Target, large ribosomal subunit protein uL22 from Spirochaetota: MEAKKGYKAFAKNLPMSPFKIRPIADNIRRKPYSEAIAILENLPNKGAKFLKKVIQSAAANALNQNNMLDEDSLYIKELMVDGGPIQKRMWPRSRGRADRLLKRSSHISVVVEEIGAGE

Starting binder, a 73-residue minibinder: MTEEEFIEIVREKVEARFEDYDIEDEGDYLLVEVRSKSGNNVLIALELEDPDDEEYYEQLEQLDEDLEEVLNQ

In silico complex, binder last:
Amino acid sequence: MEAKKGYKAFAKNLPMSPFKIRPIADNIRRKPYSEAIAILENLPNKGAKFLKKVIQSAAANALNQNNMLDEDSLYIKELMVDGGPIQKRMWPRSRGRADRLLKRSSHISVVVEEIGAGE
Amino acid sequence: MTEEEFIEIVREKVEARFEDYDIEDEGDYLLVEVRSKSGNNVLIALELEDPDDEEYYEQLEQLDEDLEEVLNQ
């Protein structure tokens, strides 16, 4: 039951709003792996760091499963940034009301695929 | 509990379920990497920056759920 494959990685509960990650993701979606990493390495923000880690994990997965691949043969086929759980913190000094601090998180899904796979 | 104790409990939970895993301390969060049986890599973030004891325990419960979910993929 195995179909054609991309190589996947997921990140869950990242401590950052998806609104900060999505613009960066839009800039690298569908690009070759090496180009995407170079773009992310030149960005000094935490969202770029998260994307880099997840994309590198997907590429490492690909290289481990097929050692005939190299990084230059992979591209970012899918890159999705979703909202994760929202934590509602209670401020210990402001009791007796529904006064809550919302702590947003993100999930990232990555699929890398061999350039030209499926002929 | 202390941050060190939290990290050790996280390691114990991951090690009990997965032979191949990686745990990175990024300073303000811990990043657990595991692989599902279908071959997907899953990174799970846990917050280290100043949680109270209740938040530590909540994250450990969520970790148990997340690790079980990965095992069933």
């Amino acid at each position: 039951m195995e179909a054609k494959k991309g190589y996947k990685a997921f990140a869950k509960n990242l401590p950052m709003s998806p609104f900060k990650i999505r613009p960066i993701a839009d800039n690298i979606r569908r690009k070759p792996y090496s180009e995407a990493i170079a773009i992310l390495e030149n960005l000094p923000n935490k969202g770029a760091k998260f994307l880099k880690k997840v994309i590198q994990s997907a590429a490492a997965n690909a290289l481990n499963q097929n050692n005939m691949l190299d990084e230059d043969s992979l591209y970012i086929k899918e890159l999705m940034v979703d909202g994760g759980p929202i934590q509602k913190r209670m401020w210990p000094r402001s009791r007796g009301r529904a006064d809550r601090l919302l702590k947003r998180s993100s999930h990232i899904s990555v699929v890398v695929e061999e350039i030209g796979a499926g002929e | 509990m202390t941050e060190e104790e939290f990290i050790e409990i996280v390691r114990e939970k991951v090690e009990a379920r997965f032979e191949d895993y990686d745990i990175e301390d990024e300073g303000d969060y811990l990043l657990v990497e595991v692989r599902s049986k279908s071959g997907n890599n899953v990174l799970i973030a846990l917050e280290l920056e100043d949680p109270d004891d209740e938040e530590y325990y909540e994250q450990l419960e969520q970790l148990d759920e997340d690790l079980e979910e990965v095992l069933n993929q």

The site combined a strand of the target (K8 to L14) with a helical face running from K46 to Q65. The binder's third strand paired with that strand through backbone hydrogen bonds, while its acidic side chains met target K12, K46, K49, K53, R89 and K103. All structures and binding effects described here were computed, and none was measured. Each design was compared with the parent sequence, the best one up to that point.

## Design 1: L43N

L43N, in the binder's third strand, reduced predicted binding. Like leucine, asparagine paired with the backbone of target F10 and K12 and lay against A11, and it added a hydrogen bond to the F10 backbone. That bond probably did not repay the cost of sheltering a small polar amide from water.

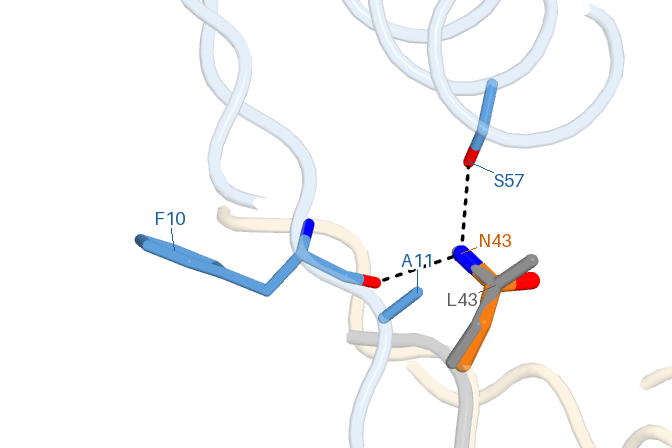
L43N beside target F10, A11 and S57, with the old side chain gray, the new one orange and target residues blue. In every panel, a dashed line is a polar contact in that particular model; the text follows the consensus of the predictions, so the two can differ.

## Design 2: E47D

With E47D, further along the same strand, predicted binding improved. The shorter acid kept the salt bridge to target K103, and the backbone of binder E49 gained a hydrogen bond to target R89. Aspartate may have let the adjoining loop settle closer. This design became the parent sequence.

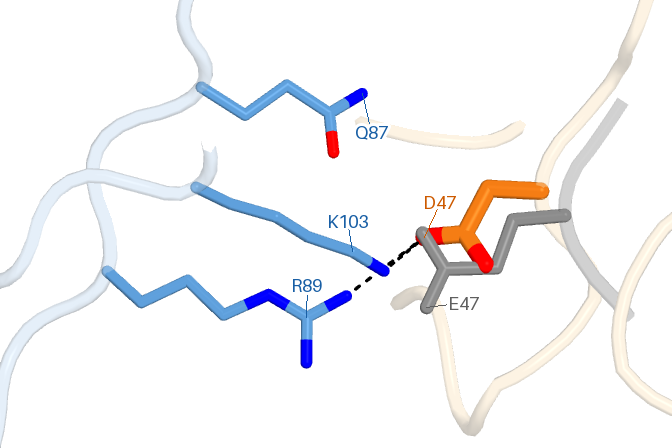
E47D with target Q87, R89 and K103.

## Design 3: E49K

The loop substitution E49K left predicted binding essentially unchanged and was not kept. Either residue bonded to target R89 through its backbone, which may explain why reversing the charge mattered so little.

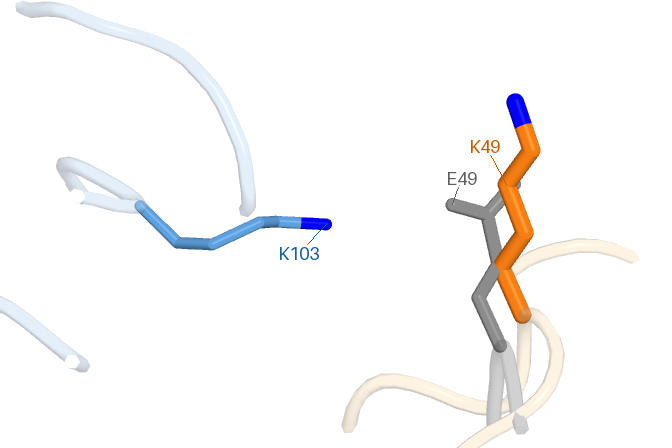
E49K with target K103.

## Design 4: D47P

Predicted binding was reduced by D47P. Proline, which has no charge, gave up the salt bridge to target K103 and made no lasting contact in its place. The bond from binder E49 to target R89 also disappeared, so the substitution seems to have loosened the neighboring loop as well.

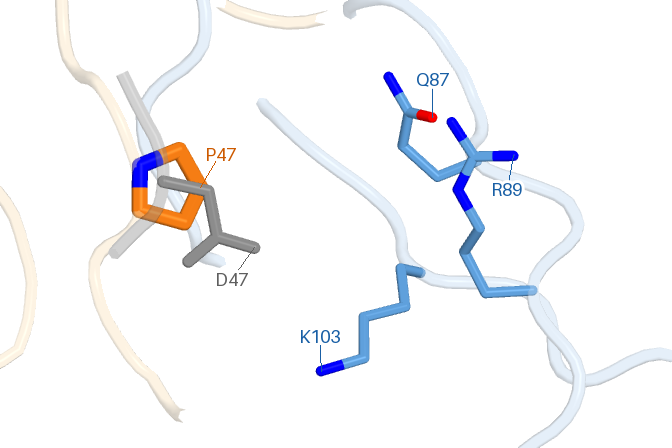
D47P with target Q87, R89 and K103.

## Design 5: N41F

N41F, early in the third strand, reduced predicted binding. Asparagine had paired with target K8 and F10 and hydrogen-bonded to S57. Phenylalanine kept the F10 pairing, lost the other bonds and leaned on target S57, A60 and N61. Binder E55 gained a salt bridge to target K103, while binder E49 lost its bond to R89. The ring may have been too bulky for the space between the target's strand and helix.

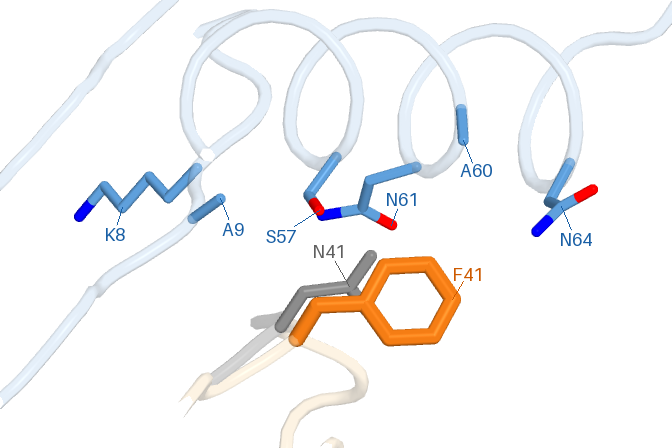
N41F among target K8, A9, S57, A60, N61 and N64.

## Design 6: D66F

In the binder's second helix, D66F reduced predicted binding. Aspartate had formed a salt bridge with target K12 and a hydrogen bond with N13, whereas phenylalanine merely rested against them. The links from binder E69 to K12 and from binder E49 to target R89 were lost too. A new backbone bond from binder A45 to N13 apparently could not compensate.

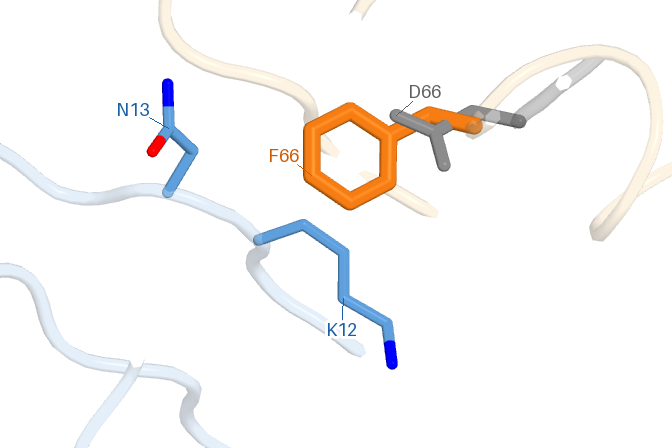
D66F beside target K12 and N13.

## Design 7: A45M

A45M, in the paired strand, sharply reduced predicted binding. Alanine had touched target L14; methionine also reached N13, P15 and F50, keeping the backbone pairing with K12. Binder E49 exchanged its bond to target R89 for a salt bridge to K46. The added contacts probably reflected crowding, with a long side chain forced into little space.

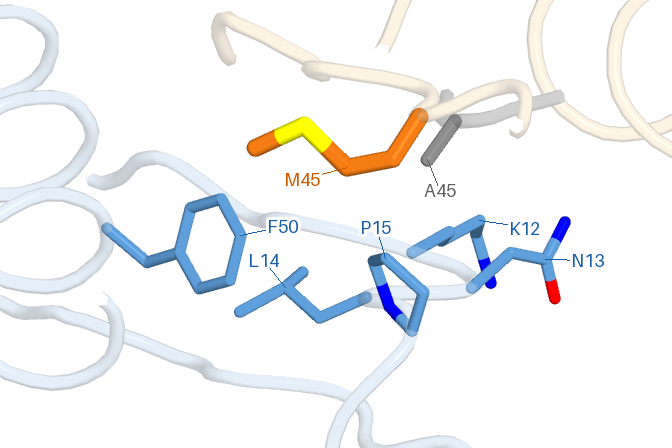
A45M with target K12, N13, L14, P15 and F50.

## Design 8: I44V

Predicted binding was virtually unchanged by I44V, which was not retained. Both side chains are β-branched and suit a strand, and both only grazed target K12 and N13, so the missing methyl group presumably had little role at the interface.

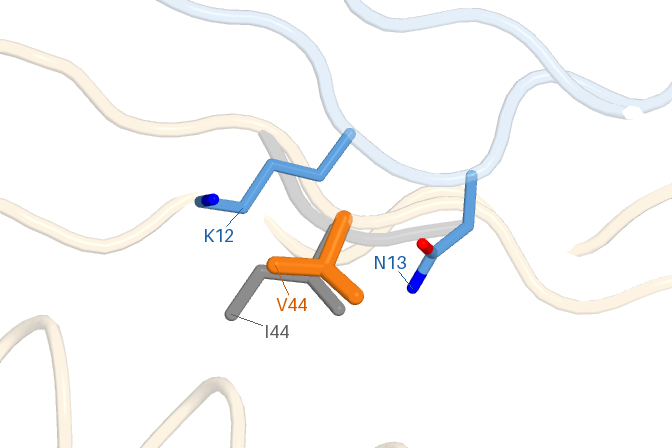
I44V near target K12 and N13.

## Design 9: E24Q/E26K

E24Q/E26K, in the binder's first strand and the following loop, reduced predicted binding. E24 had formed a salt bridge with target K53, and E26 with both K49 and K53. Glutamine only brushed K53, and the new lysine found no steady partner. Binder E33 and N41 also lost contacts with target S57 and N61, respectively. Removing negative charge opposite these lysines was the likely cause, though neither substitution was tested alone.

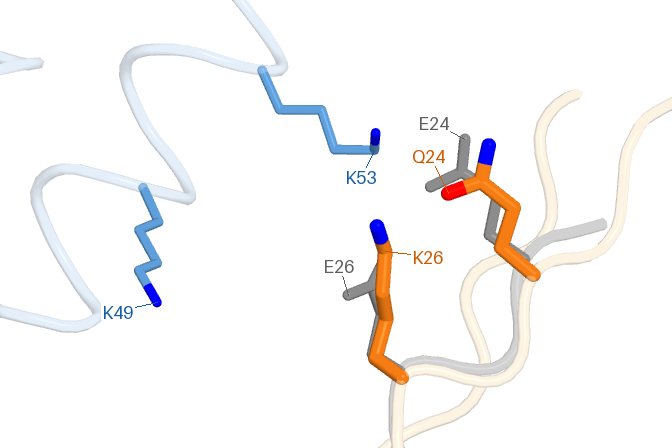
E24Q/E26K with target K49 and K53.

## Design 10: D66M

D66M reduced predicted binding. Methionine lay against target K12 and N13 without aspartate's salt bridge or hydrogen bond. Binder E69 again let go of K12, and binder Y29 and E49 lost target P15 and R89, although binder E55 reached K103. Since a flexible chain and an aromatic ring had both fared poorly, the loss of the carboxylate was the simplest explanation.

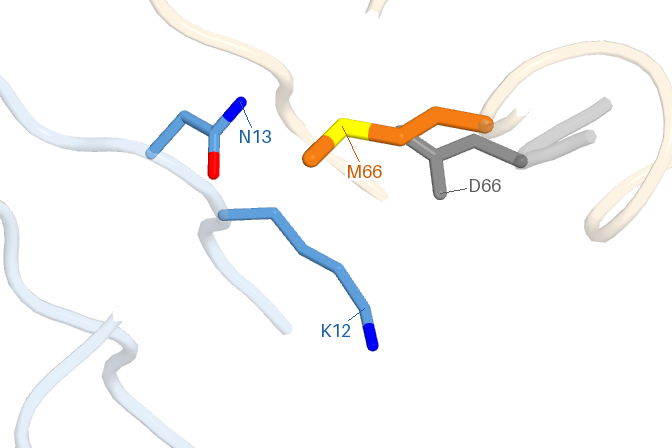
D66M beside target K12 and N13.

## Design 11: N41P

N41P improved predicted binding and was carried forward. Proline nestled against target A9, S57 and N61 and kept the F10 pairing, but gave up asparagine's hydrogen bonds to K8 and S57. Binder N40 replaced G39 as a hydrogen-bond partner of N61, and binder E55 bridged to target K103. Phenylalanine had lost the same K8 and S57 bonds, so the difference probably lay in proline's compact fit or its stiffening of the backbone.

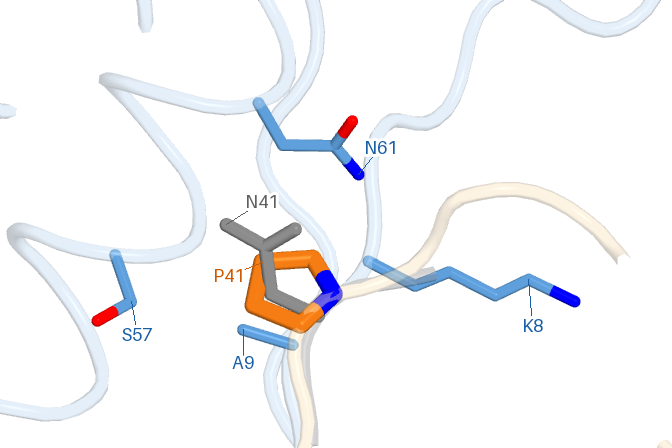
N41P among target K8, A9, S57 and N61.

## Design 12: R35N

R35N, in the second strand, left predicted binding about unchanged, and the parent sequence stood. Arginine had hydrogen-bonded to target N61 in the starting binder, but by now only skimmed N61 and N64. Asparagine made no persistent contact, and there was apparently little to lose.

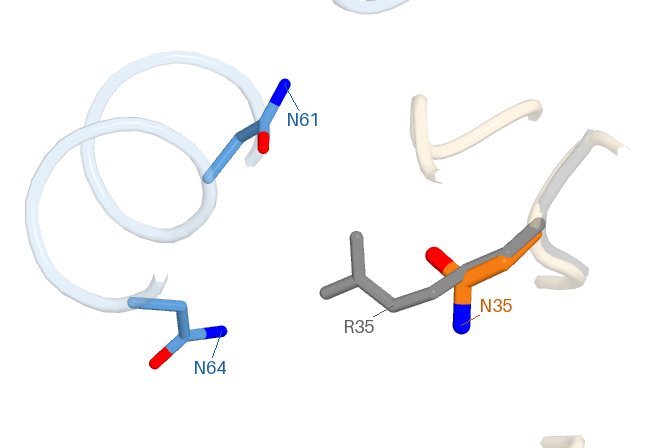
R35N near target N61 and N64.

## Design 13: A45G

Predicted binding improved with A45G, which entered the parent sequence. Glycine kept the backbone pairing with target K12 and gave up alanine's contact with L14. No new contact accounted for the gain, but the order of glycine, then alanine, then methionine suggested that the strands fitted best with no side chain here.

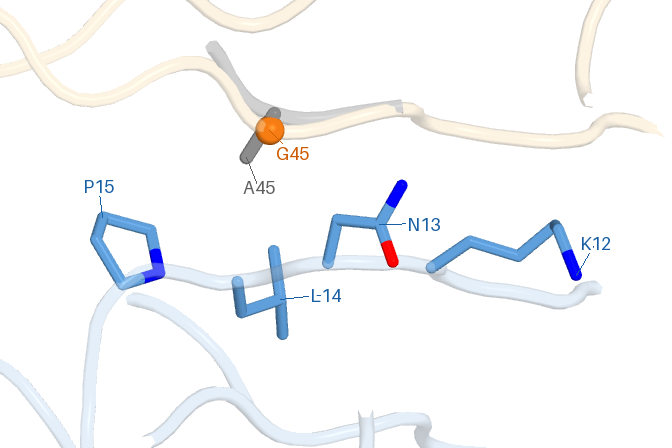
A45G with target K12, N13, L14 and P15.

## Design 14: L43I/L46F

Together, the third-strand substitutions L43I/L46F improved predicted binding, and both were kept. Isoleucine preserved leucine's backbone pairing and its contacts with target A11 and K53, and also reached V54. At binder position 46, leucine had lightly touched target N13, and phenylalanine touched N13 and P15 just as lightly. Binder E33 gained a salt bridge to K53 and a hydrogen bond to target S57. Better nonpolar filling at position 43 was plausible, but the credit could not be divided.

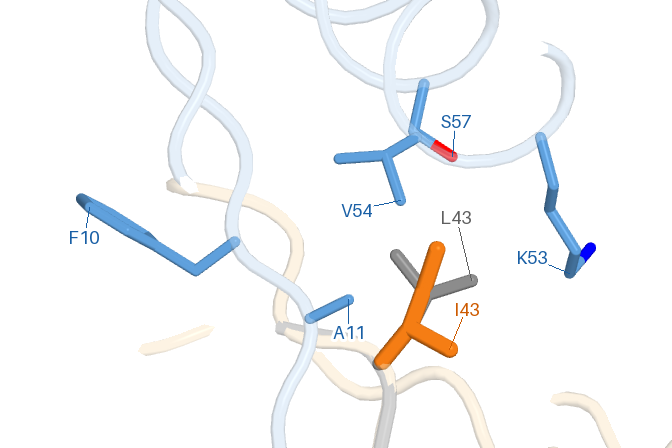
L43I with target F10, A11, K53, V54 and S57.

## Design 15: I43Y

I43Y left predicted binding much the same and was not adopted. Tyrosine retained isoleucine's contacts and added packing and a hydrogen bond at target S57. Binder E55 and Q62 gained contacts with target Q87 and P85, respectively, but binder E33 lost its links to K53 and S57. Gains and losses may have cancelled. Unlike asparagine, tyrosine carried its polar group on a large nonpolar body, which could explain why it was tolerated.

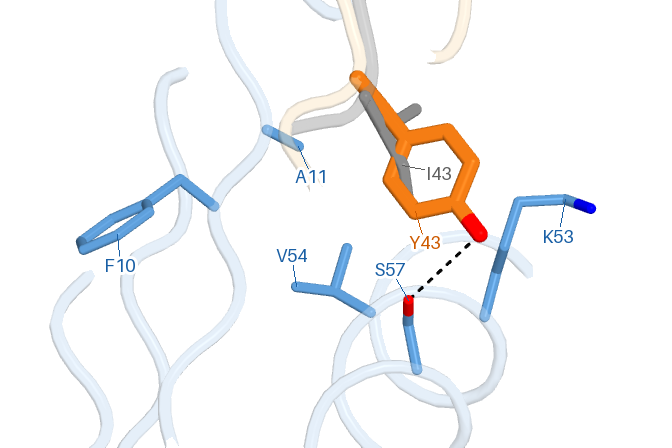
I43Y with target F10, A11, K53, V54 and S57.

## Design 16: I9M/N40D

With I9M/N40D, predicted binding was effectively unchanged, and neither substitution was kept. Binder position 9, in the first helix, stayed clear of the target. In the third strand, D40 lay against target F10 and hydrogen-bonded to N61 just as asparagine had. A new contact between binder E55 and target R89 brought no evident benefit.

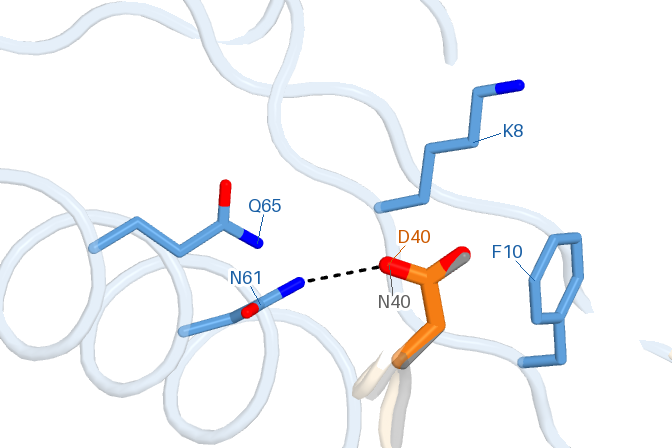
N40D with target K8, F10, N61 and Q65.

## What the predictions favor

The best binder was design 14, carrying N41P/L43I/A45G/L46F/E47D. Its predicted binding was greatly improved over the start, and its interface was modelled with confidence.

Final binder: MTEEEFIEIVREKVEARFEDYDIEDEGDYLLVEVRSKSGNPVIIGFDLEDPDDEEYYEQLEQLDEDLEEVLNQ

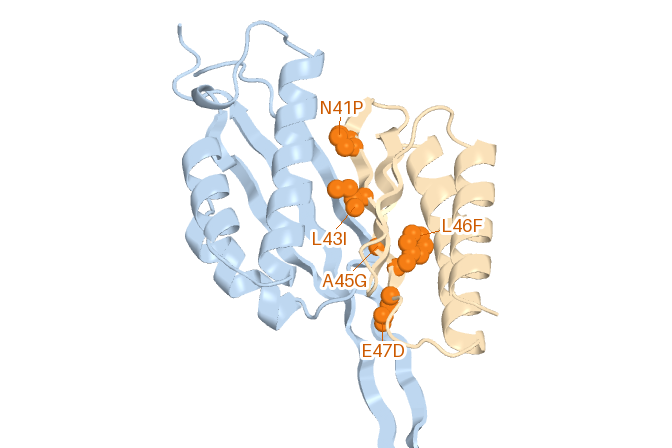
The final complex, with the target pale blue, the binder pale orange and side chains that differ from the start as orange spheres.

The predictions favored a binder strand paired with target F10 and K12 through positions 41, 43 and 45, each with its own needs. Position 41 did best with compact proline against target A9, S57 and N61. Position 43 suited a substantial, largely nonpolar side chain near target A11, K53 and V54, and position 45 did best as glycine.

Around this strand, the predictions favored acids facing the target's basic residues: binder D47 at K103, D66 at K12 and N13, and the E24/E26 pair near K49 and K53. In the final model, binder D28, E33, E55 and E69 also formed salt bridges and Y29 covered target P15, K46 and F50, though none of these binder residues was varied. Binder positions 35, 44 and 49 tolerated the substitutions tried.

The changes to avoid were bulk at binder position 41 and especially 45, a small polar amide at 43, and loss of the acids at 47, 66 or the 24/26 pair. Extra contacts alone were an unreliable guide to improved predicted binding.